The target is the bacterial protein GrpE.

Target sequence: MQEKPEHKNNAPDQENGAPEQVVKLQETLEKVKSLEEEIDKLKSSLSAQLMDNARIIQIANREKENMAQKTRKEVANLLIPVADDLERAMSMLGETGQDANCRGPVEFILKSLSNALSQMGLKVVDPIGEKFDPHKFELGGQEEGKGEEDTVCRVLRKGYSIGEEIIRPALVVCITKSNHQKEENQ

Starting minibinder sequence: MSRSDDDDNDEIIGLQYRLAQTLLRALSSKDSEESKDNLKEALSILEEVKEKVSEASSSSSRSSSSRDYLREVMRNANKMVEQIEELLSKN

Computed backbone of the complex, before any changes:
Amino acid sequence: MQEKPEHKNNAPDQENGAPEQVVKLQETLEKVKSLEEEIDKLKSSLSAQLMDNARIIQIANREKENMAQKTRKEVANLLIPVADDLERAMSMLGETGQDANCRGPVEFILKSLSNALSQMGLKVVDPIGEKFDPHKFELGGQEEGKGEEDTVCRVLRKGYSIGEEIIRPALVVCITKSNHQKEENQ
Amino acid sequence: MSRSDDDDNDEIIGLQYRLAQTLLRALSSKDSEESKDNLKEALSILEEVKEKVSEASSSSSRSSSSRDYLREVMRNANKMVEQIEELLSKN
Repeated sequence: MQEKPEHKNNAPDQENGAPEQVVKLQETLEKVKSLEEEIDKLKSSLSAQLMDNARIIQIANREKENMAQKTRKEVANLLIPVADDLERAMSMLGETGQDANCRGPVEFILKSLSNALSQMGLKVVDPIGEKFDPHKFELGGQEEGKGEEDTVCRVLRKGYSIGEEIIRPALVVCITKSNHQKEENQ
Repeated sequence: MSRSDDDDNDEIIGLQYRLAQTLLRALSSKDSEESKDNLKEALSILEEVKEKVSEASSSSSRSSSSRDYLREVMRNANKMVEQIEELLSKN
């Protein structure tokens, strides 16, 4: 018991020999406490650095995606006019009634260009036979014809997309049933 | 014999194919110097396109659709030169 008088402080003095072991123990315990506090500070600092690194990585990934999208749009801005000119050449050759063999090389070039654009993430929108979709297509005219109403029967100018983003809608001509035909069949 | 309108059109179409291939290389390259070299080559091809279009446009025998084709090729070539020069100036 801590208050037994028989041994309360009968040691002649502060027994430096015996107190020396007690002082070392106390110094060791204080050092352990200090190290535990330092470990806690380091853990907090590490957690903060991990969160900051995660934020930096997230920002870097977002910037990488933004740069890739910008590059794809730059490709579209430069290559779409070339594709348009080649499509125009195809139309010109067909109108003059020139040999169908003259169109083969141009068709090959256009197909090769389309394949290369697809590998870069640019998709050609050439929707012959599809139903009109105002989110993807622009209506450039209507013609009477066989097939369902509002089905694309001609593509005046091809569209282009990157993923889900439409860079340029396809300019299309759709099948129409005249008002007289529509009422007659109803 | 003198050059026909069909020969001129085929030559311009061939240049447009070279232009497309050169632009694809420039824009897909990870090497900044290779990309610049390909863009400079594209400018050279575009100047050649403009020269051939100008020569072909001096013919009075061209159909309406052939003249429209040449006009649009020239317009697009001038636009592409401006865009490529802007890209080169950012480096």

All structures described here, and all gains, losses and ties, are computed rather than measured.

## Step 1: Tyr69 to Ile

Tyr69, on helix 3 of the binder, lies against Arg88, Ala89 and Met92 of the target and is changed to Ile. The edit is strongly disfavored by the calculation, and the starting design remains the parent, the best design so far. No reliable bound arrangement emerges for the variant. A short, branched side chain probably cannot cover the surface spanned by the aromatic ring.

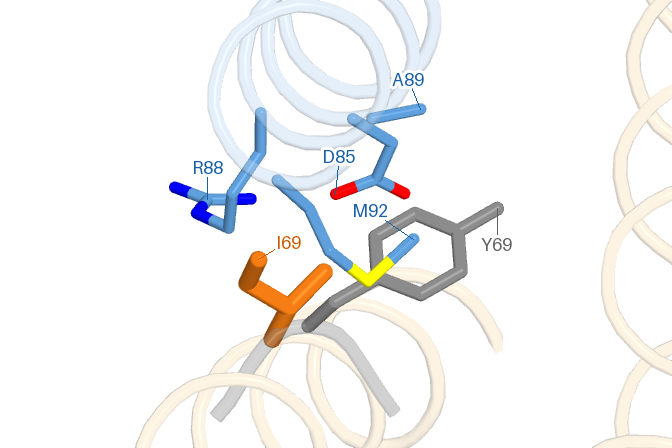
Binder Tyr69 to Ile, overlaid on the parent's pose, with the old side chain gray, the new one orange, and target Asp85, Arg88, Ala89 and Met92 blue. These views use one predicted model apiece and draw its polar contacts as dashes; the discussion ignores those that don't recur across predictions.

## Step 2: Leu19 to Val

Leu19 on binder helix 1, which contacts target Val82, is shortened to Val. Predicted binding is much weaker, and the parent is kept. The variant cannot be placed on GrpE with confidence. Valine may fall short of Val82, and its branching next to the backbone also suits a helix less well.

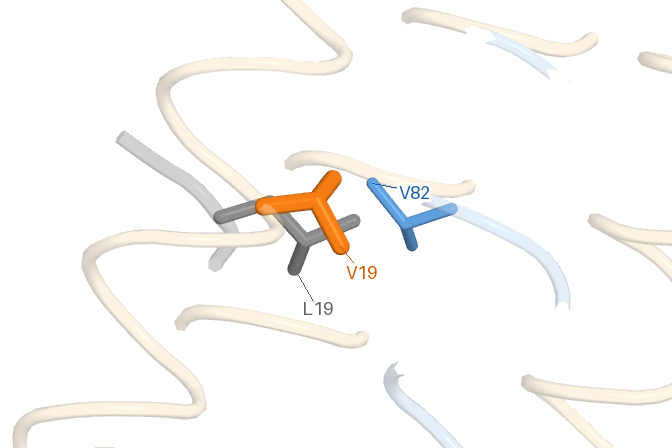
Binder Leu19 to Val, beside target Val82.

## Step 3: Asp10 to Met

Asp10 on binder helix 1 has no consistent contact with the target and is replaced by Met. The variant is expected to be a stronger binder and becomes the parent. Met10 rests against target Cys102 and Val106, the latter already a partner of binder Ile13. The gain likely comes from extending this hydrophobic patch with a flexible, nonpolar side chain, where a carboxylate would be costly to bury.

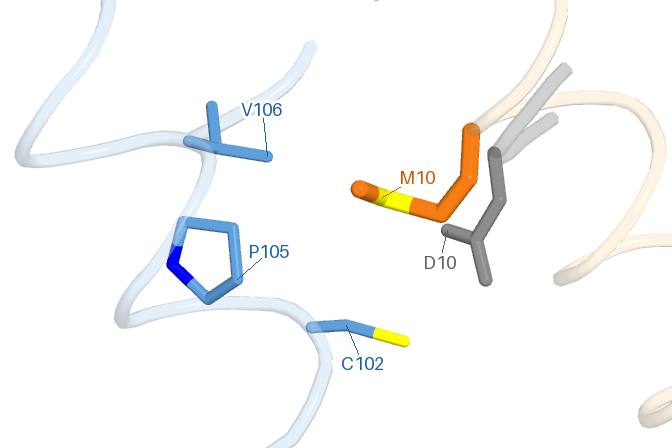
Binder Asp10 to Met, with target Cys102, Pro105 and Val106.

## Step 4: Asp5 to Phe and Leu87 to Ile

Binder Asp5, on helix 1 and without a steady target partner, becomes Phe, while Leu87 on helix 3, which grazes target Glu74 and Leu78, becomes Ile. Predicted binding is about the same, and neither edit is kept. Phe5 reaches target Met92, Leu93 and Asp99, and Ile87 meets Glu74. Binder Leu27 and Met80 also gain contacts, but binder Asn9 leaves Met92 and binder Ser65 loses a hydrogen bond to target Glu95. These gains and losses may cancel.

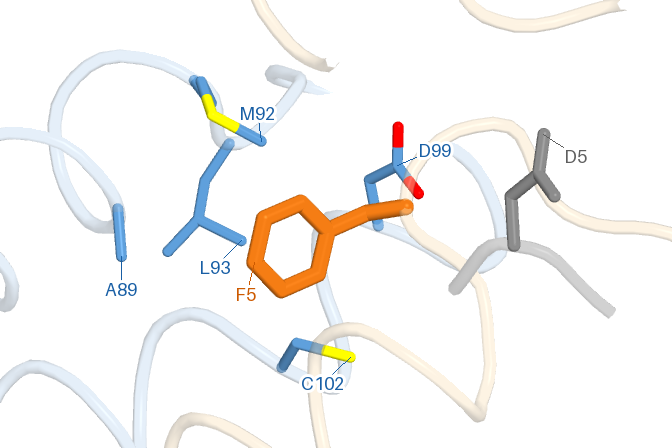
Binder Asp5 to Phe, with the parent overlaid on the variant's pose, near target Met92, Leu93 and Asp99.

## Step 5: Leu27 to Glu and Gln83 to Leu

Leu27 on binder helix 1, in contact with target Val75, becomes Glu, and Gln83 on helix 3, in contact with target Leu78, becomes Leu. The pair is favored by the calculation, and both edits join Met10 in the new parent. Glu27 retains Val75, adds target Arg72 and Met120, and forms a salt bridge with the arginine. Leu83 stays against Leu78, and binder Lys90 no longer sits close to the like-charged target Lys70. Better charge pairing and a more hydrophobic partner for Leu78 could each contribute, so neither edit can be credited alone.

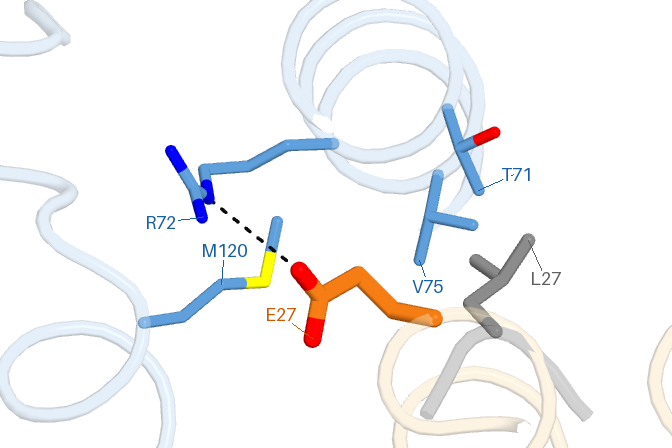
Binder Leu27 to Glu, with target Thr71, Arg72, Val75 and Met120.

## Step 6: Gln16 to His and Met80 to Asn

His replaces Gln16 on binder helix 1, which hydrogen-bonds to target Asp85, and Asn replaces Met80 on helix 3, which touches target Leu78 and Val82. The combination is computed to be neutral, and the parent stands. His16 preserves the hydrogen bond and lies against target Val82, Asp85 and Leu86. Asn80 loses Val82 but stays on Leu78, hydrogen-bonding to its backbone. Elsewhere, binder Tyr17 loses target Ser112, and binder Lys90 again approaches target Lys70, which may offset the added contacts.

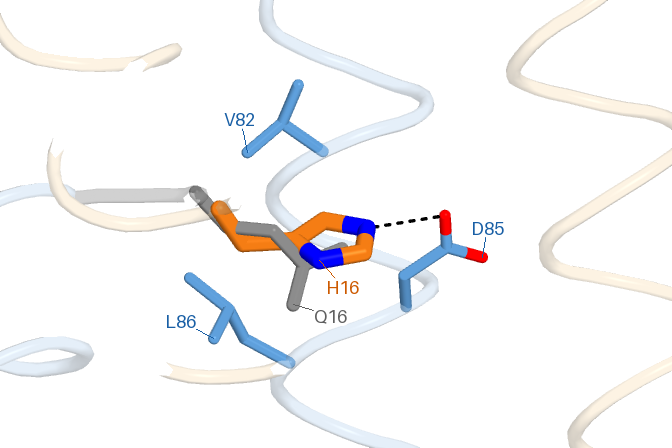
Binder Gln16 to His, with target Val82, Asp85 and Leu86.

## Step 7: Glu27 to Ala and Ser65 to Ala

Alanine replaces both binder Glu27, which pairs with target Arg72 and touches Val75 and Met120, and Ser65 on binder helix 3, which only skims target Met92, Glu95 and Thr96. The variant is expected to be a much weaker binder and is discarded. Its modelled complex is too uncertain to interpret. Lost reach at position 27 is a plausible cause, more so than the salt bridge alone, since earlier designs dock with Leu there. A contribution from Ala65 cannot be excluded.

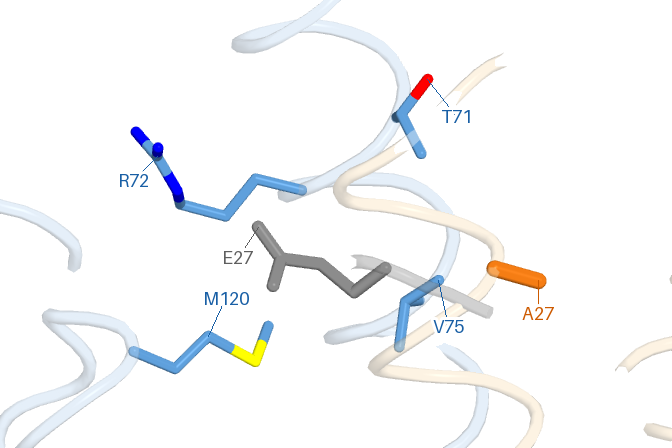
Binder Glu27 to Ala, overlaid on the parent's pose, with target Thr71, Arg72, Val75 and Met120.

## Step 8: Asn76 to His

Asn76 on binder helix 3, which touches target Pro81 and Asp85 and hydrogen-bonds to the latter, is changed to His. Predicted binding is essentially unchanged, so the parent keeps Asn. His76 makes the same contacts, hydrogen bond included, suggesting that its ring can stand in for the amide as a donor.

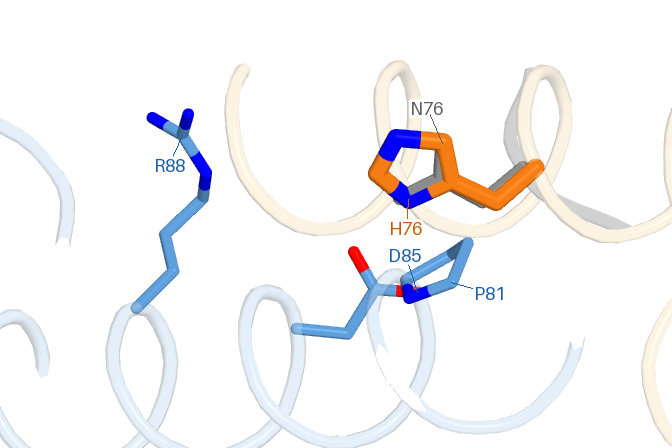
Binder Asn76 to His, with target Pro81, Asp85 and Arg88.

## Step 9: Glu72 to Met

Glu72 on binder helix 3 lies along target Arg88 and is replaced by Met. The edit is expected neither to help nor to hurt and is not retained. Met72 keeps the Arg88 contact and adds target Asp84. A negative charge thus appears dispensable here, perhaps because either side chain can rest on the arginine's aliphatic stem.

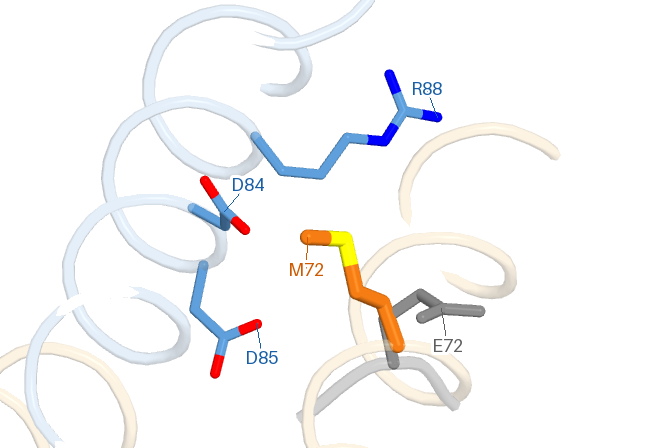
Binder Glu72 to Met, with target Asp84, Asp85 and Arg88.

## Step 10: Leu39 to Ile and Ser65 to Met

Leu39 on binder helix 2, just within reach of target Leu78, becomes Ile. Binder Ser65, at the fringe of target Met92, Glu95 and Thr96, becomes Met. The calculation favors neither variant nor parent, and the parent stays. Ile39 remains peripheral, Met65 settles against Met92 and Glu95, and binder Met80 picks up target Pro81. The contacts do not explain why the added packing brings no gain.

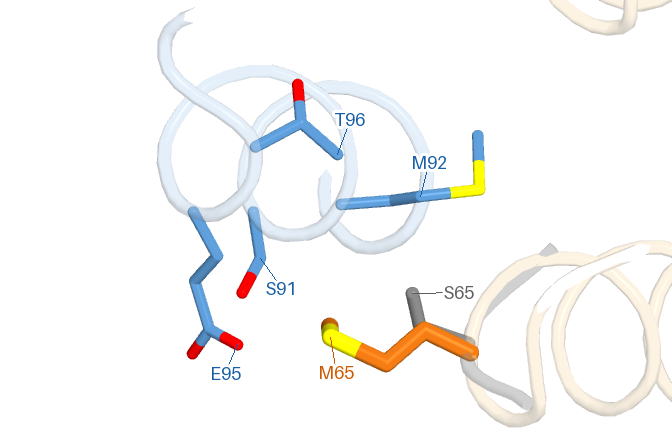
Binder Ser65 to Met, with target Ser91, Met92, Glu95 and Thr96.

## Step 11: Met80 to Asn

Binder Met80, which spans target Leu78 and Val82, is changed to Asn, this time alone. The edit is computed to be neutral and is not carried forward. As in step 6, Asn80 gives up Val82 while touching Leu78 and hydrogen-bonding to its backbone. The polar interaction may compensate for the lost hydrophobic one.

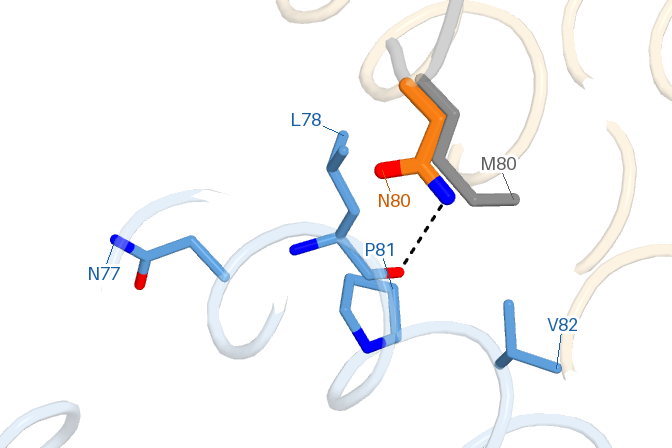
Binder Met80 to Asn, with target Asn77, Leu78, Pro81 and Val82.

## Step 12: Asp6 to Val and Ser66 to Ile

Asp6 on binder helix 1, which brushes target Gln98 and Cys102, becomes Val, and Ser66 on helix 3, which brushes target Met92, becomes Ile. Predicted binding is similar to the parent's, and both edits are dropped. Val6 meets target Asp99, while Ile66 still makes little contact. Binder Ile13 gains target Leu86, but binder Asn9 and Glu27 lose their packing against target Met92 and Arg72, respectively. Contact seems to be redistributed with no net benefit.

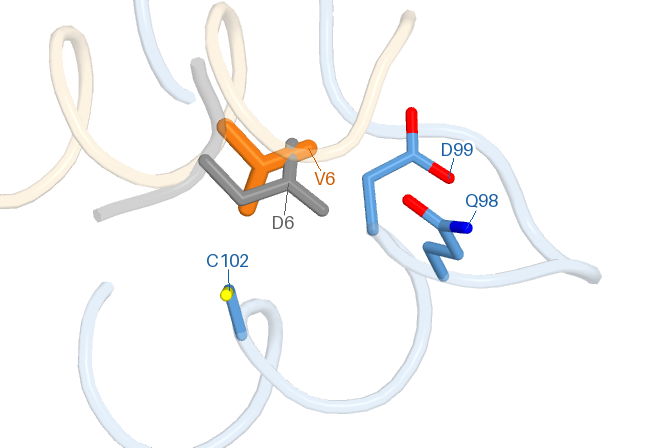
Binder Asp6 to Val, with target Gln98, Asp99 and Cys102.

## Step 13: Ala20 to Arg and Met80 to Arg

Arginine replaces both Ala20 on binder helix 1, in light contact with target Leu79, Val82 and Leu113, and binder Met80, which rests on target Leu78 and Val82. The pair is computed to be highly unfavorable, and the parent is retained. The variant yields no dependable complex. Both positions face hydrophobic surface, where a long, charged side chain would probably crowd its neighbors and be poorly solvated. Either edit or both could be responsible.

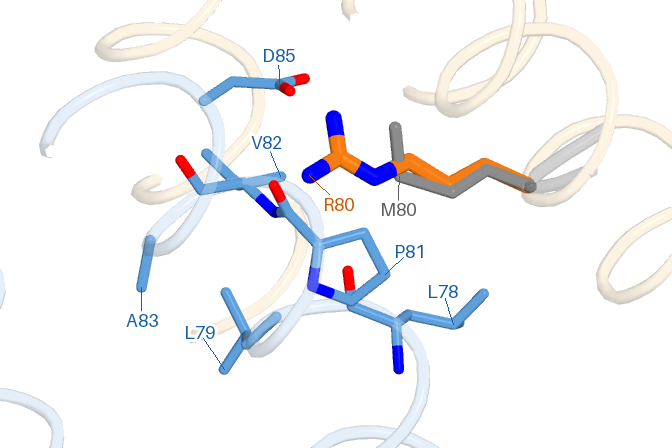
Binder Met80 to Arg, overlaid on the parent's pose, near target Leu78, Leu79, Pro81, Val82 and Asp85.

## Step 14: Tyr69 to Phe

Binder Tyr69, against target Arg88, Ala89 and Met92, loses its hydroxyl to become Phe. The variant is expected to bind about as well as the parent, which keeps Tyr. Phe69 holds the same partners, and binder Met80 gains target Pro81. Together with step 1, this suggests that the broad aromatic ring matters and the hydroxyl adds little.

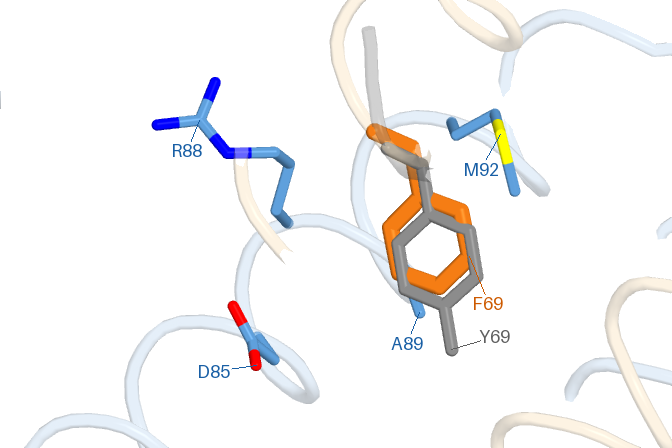
Binder Tyr69 to Phe, with target Asp85, Arg88, Ala89 and Met92.

## Step 15: Leu19 to Trp and Asn76 to Arg

Binder Leu19, a partner of target Val82, becomes Trp. Binder Asn76, which touches target Pro81 and hydrogen-bonds to Asp85, becomes Arg. The edits are expected to hurt greatly and are rejected. The binder's position on GrpE becomes uncertain, so no new contacts can be assigned. Trp may be too bulky, and Arg, despite complementing Asp85 in charge, may be too long, but their effects cannot be separated.

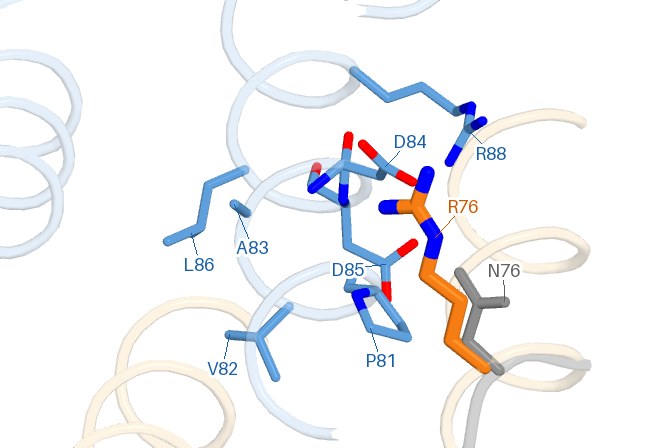
Binder Asn76 to Arg, overlaid on the parent's pose, near target Pro81, Val82, Asp84, Asp85 and Arg88.

## Step 16: Gln16 to Arg and Val73 to Ala

Binder Gln16, hydrogen-bonded to target Asp85, becomes Arg, and Val73 on binder helix 3, which lies against the same aspartate, becomes Ala. Predicted binding is far weaker, and the parent is unchanged. No trustworthy bound structure is obtained. Arg may not fit where Gln and His do, or Ala may leave a gap beside Asp85, or both.

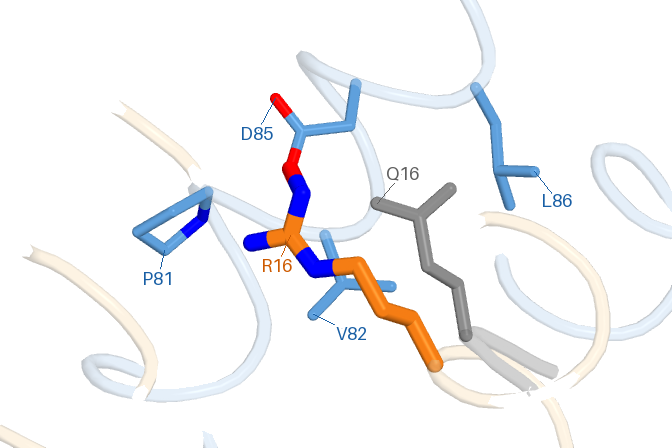
Binder Gln16 to Arg, with target Pro81, Val82, Asp85 and Leu86.

## Step 17: Ser66 to Gln

Binder Ser66, in glancing contact with target Met92, is lengthened to Gln. The edit is neutral in the calculation and is not adopted. Gln66 makes fuller contact with Met92. Binder Asn9 and Tyr69 already cover that methionine, so there may be little left to gain.

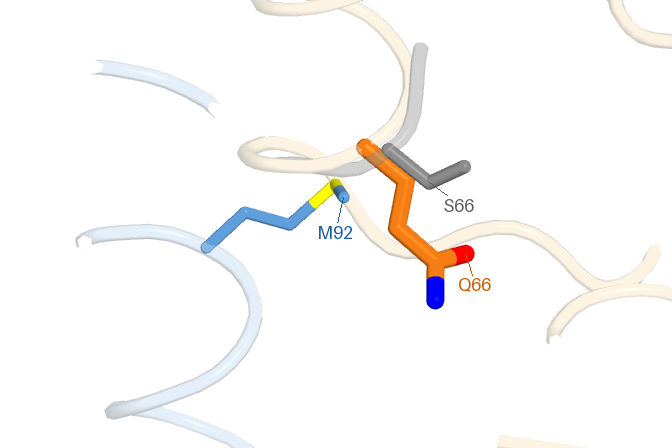
Binder Ser66 to Gln, beside target Met92.

## Step 18: Leu87 to Asn

Binder Leu87, which rests against target Glu74 in the parent, is changed to Asn. Predicted binding stays about level, and Leu is retained. Asn87 replaces the packing with a hydrogen bond to Glu74, apparently an even exchange at this edge of the site.

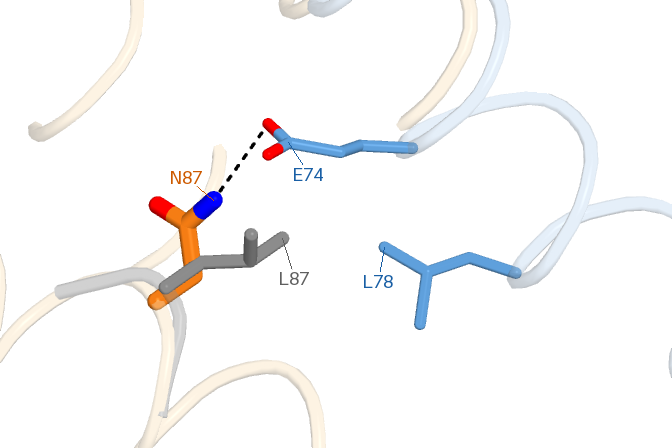
Binder Leu87 to Asn, with target Glu74 and Leu78.

## Final design and preferences of the site

The best design overall is the parent established in step 5, carrying Asp10 to Met, Leu27 to Glu and Gln83 to Leu. It is expected to be a stronger binder than the starting design, and its interface is modelled with confidence.

Final sequence: MSRSDDDDNMEIIGLQYRLAQTLLRAESSKDSEESKDNLKEALSILEEVKEKVSEASSSSSRSSSSRDYLREVMRNANKMVELIEELLSKN

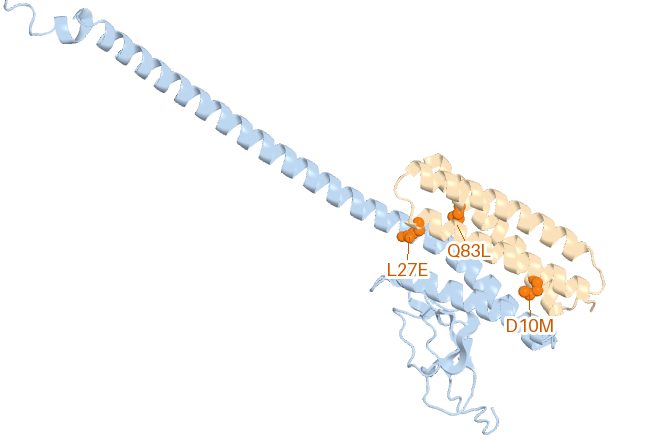
The whole final complex, with the target pale blue, the binder pale orange, and side chains that differ from the start as orange spheres.

The predictions favor a largely hydrophobic face formed by binder helices 1 and 3. On helix 1, Met10, Ile13 and Tyr17 cover the target surface that includes Cys102, Val106 and Ile109, while binder Leu19, Leu23 and Leu24 cover target Leu78, Leu79, Val82 and Ala116. Binder Met80, Leu83 and Ile84 on helix 3 gather around target Leu78. Single edits give the clearest guidance for the binder: nonpolar Met over Asp at position 10, Leu over Val at 19, and an aromatic ring, Tyr or Phe, over Ile at 69.

For polar contacts, the predictions favor moderately sized hydrogen-bond donors facing target Asp85, namely Gln or His at binder position 16 and Asn or His at 76, although His16 is seen only in a paired edit. They also favor binder Glu27 opposite target Arg72, in combination with Leu83. Binder positions 5, 6, 39, 65, 66, 72 and 87 accept the substitutions tried without predicted benefit, even where contacts are added, and position 80 accepts Asn.

The predictions argue against shortening binder Leu19 or removing the ring at position 69. With less certainty, because the edits come in pairs, they also argue against Ala at 27 or 73, Trp at 19, and Arg at 16, 20, 76 or 80 in the center of the interface.